The target is pyridoxamine 5'-phosphate oxidase from Actinomycetota: MDPAPRSREARLADTRARLENDIDVWVATASSRGGAPGLVPLSFDWDGASILLATGRSTPAGRNLRETGDVRLALGGLRDVVMIDGSVVEAPLDSLPEERWDAYAVRTGWDPRAAGPDYAAYVVTPTVIQAWREYPEIADRTLMKDGRWLD

The starting design is a 66-residue minibinder: MEEEEKSLIVIVRGERIKVRYIAGEKVYRVRVRYRGKDFEFEVEKNDYGDPLFYIKKKTRRILESS

Here is the predicted structure of the unmutated complex.
Amino acid sequence: MDPAPRSREARLADTRARLENDIDVWVATASSRGGAPGLVPLSFDWDGASILLATGRSTPAGRNLRETGDVRLALGGLRDVVMIDGSVVEAPLDSLPEERWDAYAVRTGWDPRAAGPDYAAYVVTPTVIQAWREYPEIADRTLMKDGRWLD
Amino acid sequence: MEEEEKSLIVIVRGERIKVRYIAGEKVYRVRVRYRGKDFEFEVEKNDYGDPLFYIKKKTRRILESS
């Protein structure tokens, strides 16, 4: 017998806790040239509205993010899923506020600003967030739609 | 032809530490000085990630266990 699903309030709280406390995320990207999808881990920081990633502009992930402007992110595990669709803007590292990077560095344990111009920021604005723990939570999994939390 | 030495900052026990690395053919060679000691190690290249993700993780693990 499957356990009862979490309440929507609990799913919202658990999902926001992952955004506030996790430091690494799976980053799925589509190739602008066809071929296999990209899937790599990156560190991230959440400021309450957007997810900050940093990677090399010439990596497959950097190229895909810049060229498509779209991303799918996964937090949690295969049986405790958080899936985030978002729009993405590439920005030079030095174009973001210093306090944004200071928060990133405190969260993740490293500071990409010294990596030089080959690296860029990728600022993700979530549009859809879905979270579920196995079968009992599939039917009511959507927590954000059209960039708005469904409290 | 020699690759340019690059750097990144890691944070260990509240300290901002400059980490230097040079790309080789199959590895990155990483050098860092922490609390008076020099550390040198390699990080293998791979196709499935940002090299700095792995360099900063290994560096922090080594320094945190020192």

The site has two adjoining parts. Along the target's Gly109–Asp111 loop, the binder's first strand makes backbone hydrogen bonds through Ile9 and Ile11. Next door, a binder loop and helix cover target Asp24, Pro41, Leu42, Thr55, Trp110 and Tyr119. All structures and binding outcomes here are computed, not measured in an assay. Each design is built on the baseline, the best binder so far.

For the starting binder, Leu8Phe is predicted to help binding. In the first strand, leucine only grazes target Trp110 and Ala114, whereas phenylalanine rests against the tryptophan. The broad ring probably suits the indole better, even though binder Lys56 loses its salt bridge to target Asp24. This becomes the baseline.

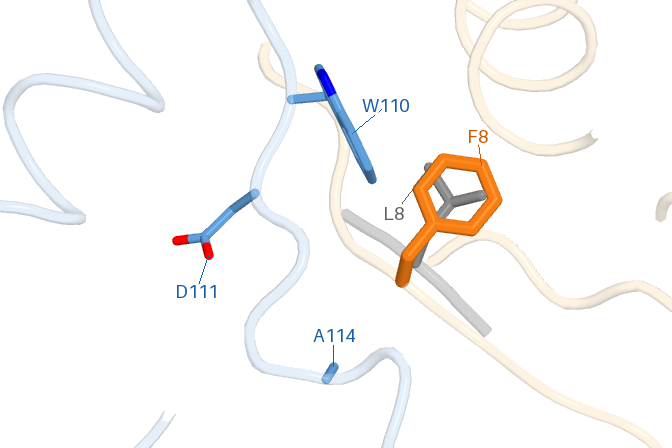
Leu8Phe, with the old side chain gray, the new one orange, and target Trp110, Asp111 and Ala114 blue. Each close-up shows one of several predicted models, with close polar atoms joined by dashes; the text counts only contacts that most of the models share.

The binder bearing Ile9Val is expected to stick about as well as the baseline. Both residues lie against target Asp111 and share a backbone hydrogen bond with it, so the extra carbon seems dispensable. Ile9 stays.

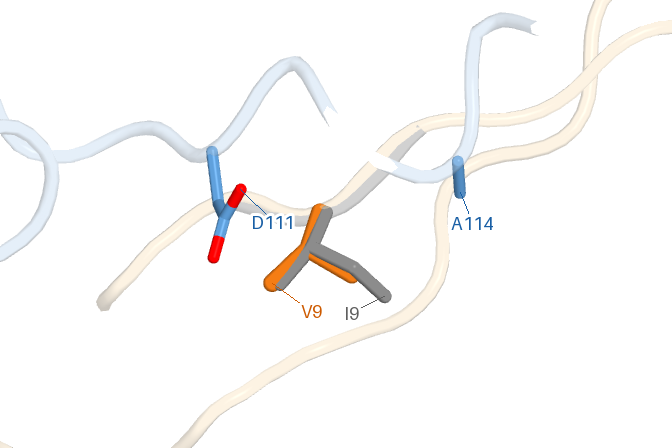
Ile9Val beside target Asp111 and Ala114.

Compared with the baseline, Asp47Pro shows essentially no change in predicted affinity. This loop aspartate has no stable partner on the target, and proline merely brushes target Pro60. The mutation is not kept.

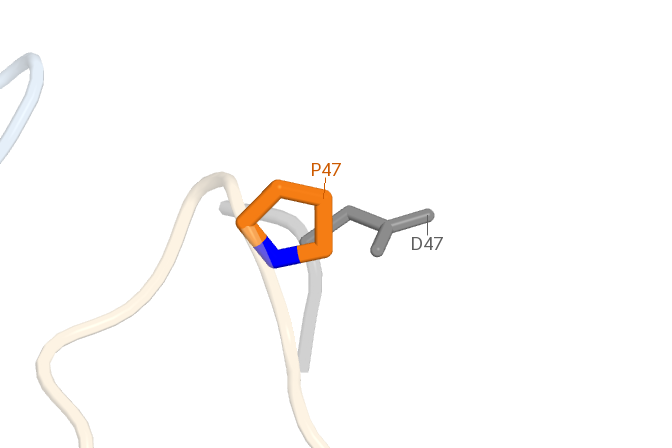
Asp47Pro, with no target residue near enough to draw.

The Glu3Gly variant's computed affinity is maintained. Neither residue engages the target from this N-terminal loop, and the baseline stands.

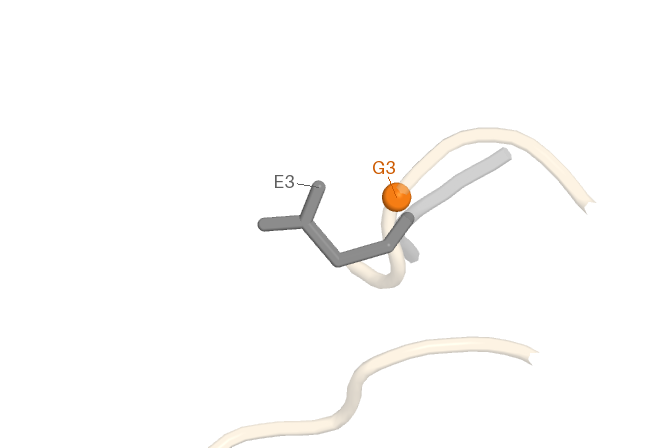
Glu3Gly, with no target residue in range.

With Asp50Gln, the modelled interface binds worse. The loop aspartate nestles against target Thr55 and Tyr119 and hydrogen-bonds to both. Glutamine keeps the Thr55 bond but trades Tyr119 for target Thr59, Val40 and Leu42. The shorter, charged side chain apparently fits this polar spot better, and it stays.

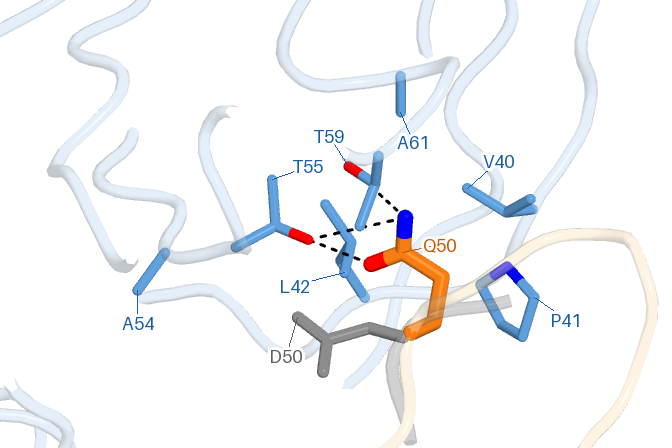
Asp50Gln among target Val40, Leu42, Thr55 and Thr59.

Phe53Asp is predicted to hinder binding severely. From the helix, phenylalanine covers target Asp24, Pro41 and Leu42, while aspartate holds none of them. It likely both gives up nonpolar burial and brings a like charge near Asp24. A new backbone hydrogen bond from binder Leu52 to target Tyr119 does not compensate, and Phe53 remains.

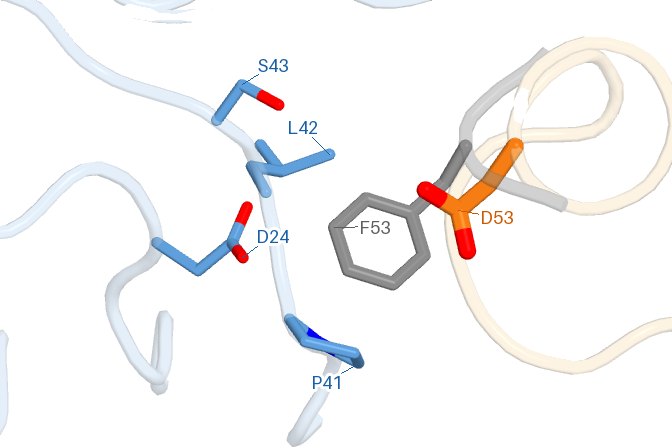
Phe53Asp facing target Asp24, Pro41, Leu42 and Ser43.

The design combining Gly49Ser, Asp50Asn and Leu52Ala is expected to stick far worse than the baseline. Ser49 gains contact with target Val40 and the Pro41 backbone, but Asn50 loses target Tyr119, and Ala52 offers target Trp110 and Tyr119 a much smaller side chain. Binder Lys56 regains its salt bridge, while binder Arg60 leaves target Gly109. A looser grip around Tyr119 is plausible, though no single mutation can be blamed. All three are dropped.

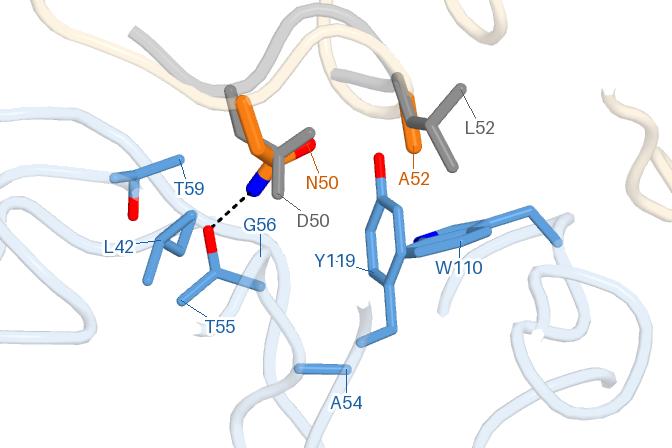
Asp50Asn and Leu52Ala near target Thr55, Trp110 and Tyr119.

Relative to the baseline, Phe8His shows no real change in computed affinity. Histidine hydrogen-bonds to target Trp110 where phenylalanine leans on it, and binder Ile9 picks up target Ala114. Either flat ring seems able to engage the indole. Phe8 is retained.

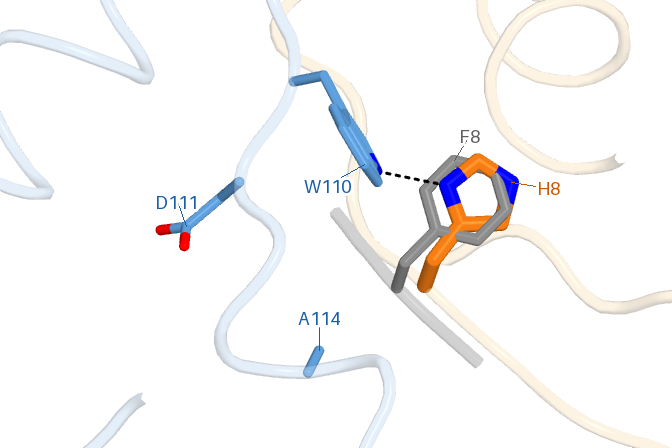
Phe8His beside target Trp110, Asp111 and Ala114.

With Ile9Val, Glu44Pro and Tyr48Asp together, predicted affinity increases. Val9 keeps its hold on target Asp111 and adds Ala114, and binder Phe8 now reaches target Ala115. Binder position 44, in the fourth strand, stays clear of the target, and loop position 48 only skims it before and after. Since Ile9Val alone is neutral, the contacts do not settle where the gain arises. All three enter the baseline.

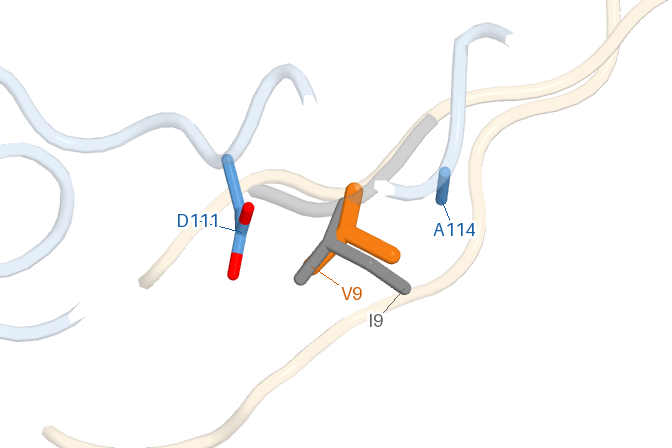
Ile9Val with target Asp111 and Ala114.

For the Lys56Thr variant, the modelled interface binds better. Threonine keeps this helix position against target Trp110 but gives up lysine's hydrogen bond to target Ser43, and binder Arg60 loses its bond to the target Gly109 backbone. Those losses do not explain a gain; perhaps a compact, uncharged residue is easier to bury beside the indole. Thr56 is carried forward.

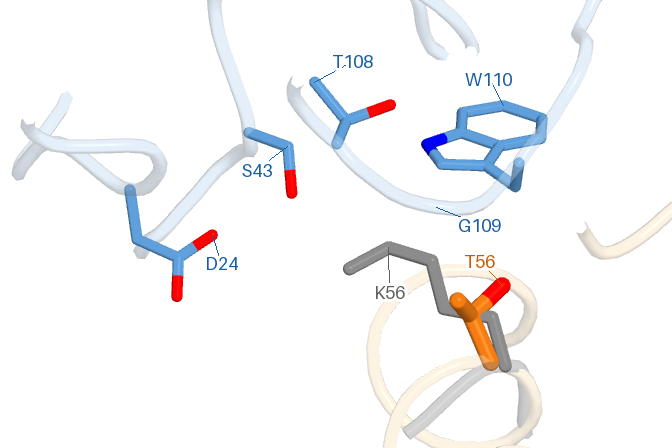
Lys56Thr among target Asp24, Ser43, Gly109 and Trp110.

Ser7Val is predicted to be binding-neutral. Polar or not, this first-strand residue hardly reaches target Ala114 and Ala115, so serine stays.

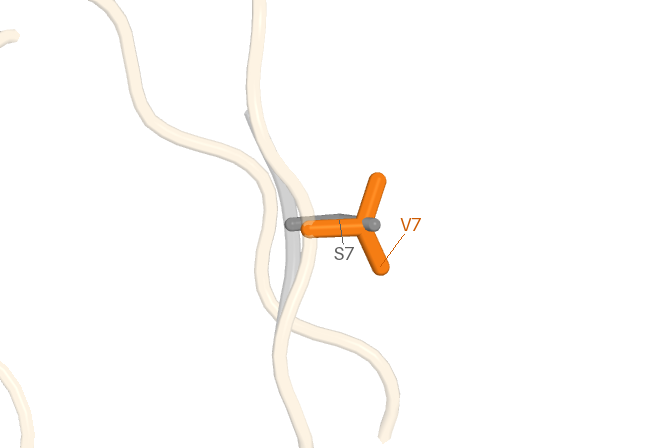
Ser7Val, with no target residue close enough to show.

The binder bearing the reversion Phe8Leu is expected to stick worse than the baseline. Contact with target Trp110 and Ala115 gives way to a glancing touch on Ala114, and binder Asp50 loses its hydrogen bond to the target Gly56 backbone. This reinforces the case for a ring here, and Phe8 is kept.

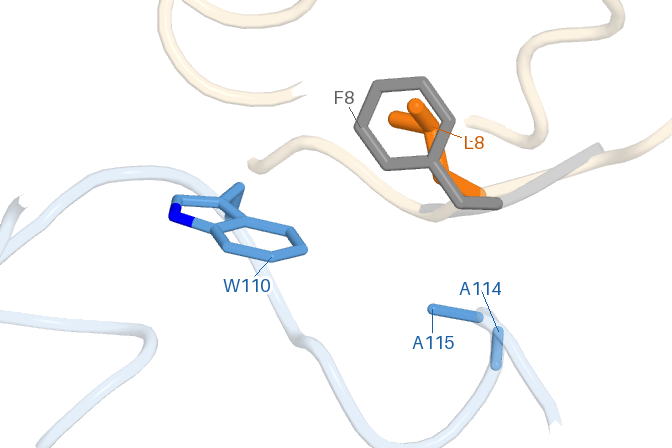
Phe8Leu next to target Trp110, Ala114 and Ala115.

Against the baseline, Arg60Ser shows little change in predicted affinity. The helix arginine lies against target Gly109 and serine does not, suggesting that this contact contributes little. The baseline is unchanged.

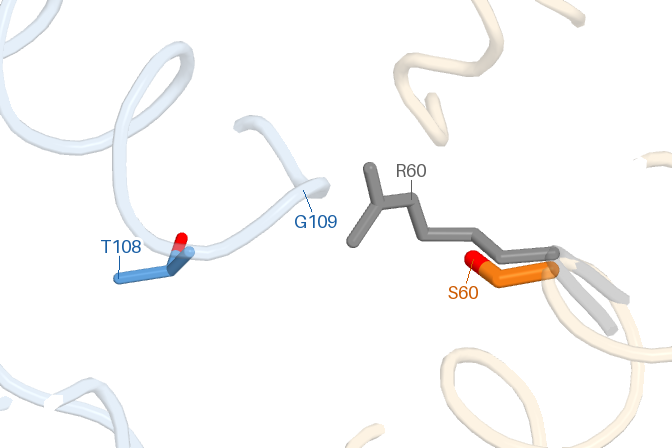
Arg60Ser near target Thr108 and Gly109.

With Val9Lys, Ile11Asn and Leu52Met, computed affinity decreases sharply. The strand's backbone bonds survive, but Lys9 loses the close fit to target Asp111 and Ala114, and Asn11 swaps nonpolar contact with target Ala105 for a hydrogen bond to its backbone. Met52 keeps leucine's partners. Binder Phe8, Asp50 and Lys57 also let go of target Ala115, Gly56 and Asp24, respectively. Polar side chains may suit this strand poorly, but the mutations are not separated, and none is adopted.

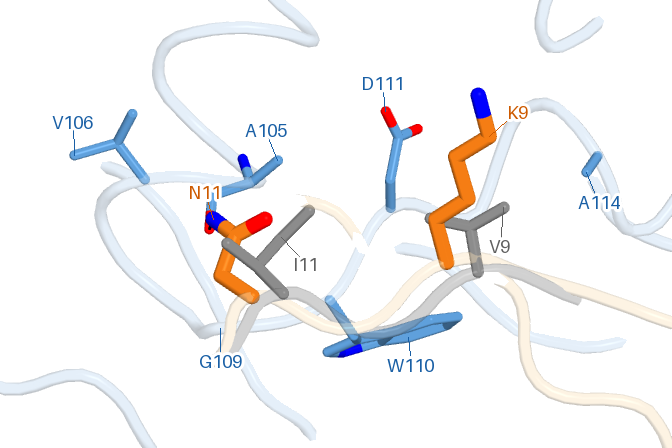
Ile11Asn and Val9Lys along target Ala105, Gly109, Asp111 and Ala114.

For the design with Phe8Val, Ile11Leu and Pro51Val, the modelled interface binds worse. Val8 still meets target Trp110 but not Ala115, Leu11 adds target Val106, and position 51, at the start of the binder helix, remains marginal. Binder Asp50 gains target Leu42 but loses Gly56, and binder Arg60 recovers its hydrogen bond, while binder Val9 and Lys57 lose target Ala114 and Asp24. Removing the ring is a reasonable suspect given Phe8Leu, though it is not isolated here. The baseline holds.

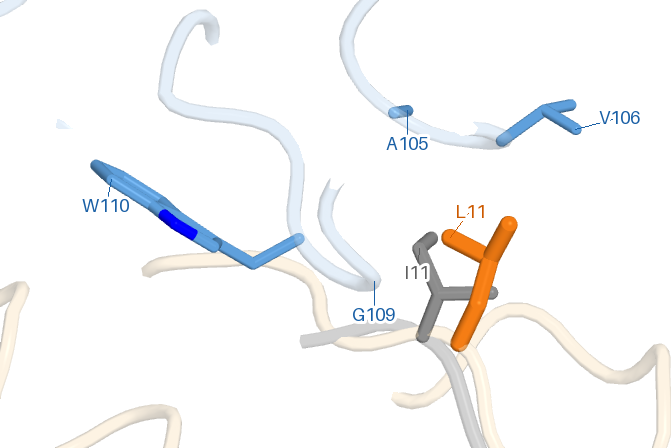
Ile11Leu beside target Ala105, Val106, Gly109 and Trp110.

Gly49Ile is predicted to be neutral for binding. The loop glycine scarcely meets the target, whereas isoleucine settles against target Val40 and Pro41. The added contact brings no evident benefit, and glycine stays.

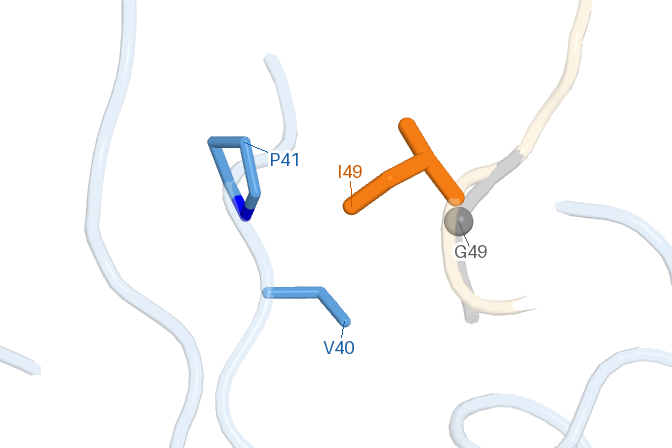
Gly49Ile next to target Val40 and Pro41.

The best design overall carries Leu8Phe, Ile9Val, Glu44Pro, Tyr48Asp and Lys56Thr, has a confidently modelled interface, and is predicted to bind far better than the start: MEEEEKSFVVIVRGERIKVRYIAGEKVYRVRVRYRGKDFEFEVPKNDDGDPLFYITKKTRRILESS

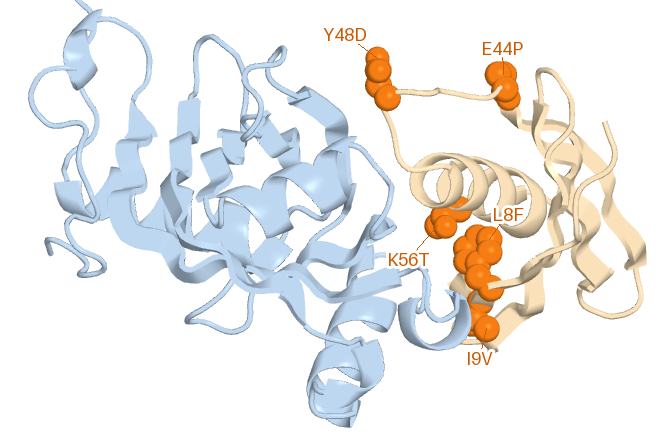
The final complex, with the target pale blue, the binder pale orange and the side chains that differ from the start as orange spheres.

For this target, the predictions favor a binder strand paired with the backbone of target Gly109 and Asp111, presenting an aromatic ring at position 8 to target Trp110. Valine or isoleucine serves at binder position 9, and position 11 is probably best kept nonpolar. Across the rest of the site, they favor binder Asp50 bonded to target Thr55, Gly56 and Tyr119, binder Phe53 over target Pro41 and Leu42, and threonine over lysine at binder position 56. Binder Leu52 spans target Trp110 and Tyr119, although it is never tested alone. Binder Arg16 and Lys57 form salt bridges to target Asp111 and Asp24, but their worth is untested.

Binder positions 3, 7, 47, 49 and 60 tolerate the single mutations tried. What the predictions discourage is replacing the ring at 8 with an aliphatic chain, lengthening Asp50 to glutamine, putting an acid at 53 and, less certainly, making 9 and 11 polar.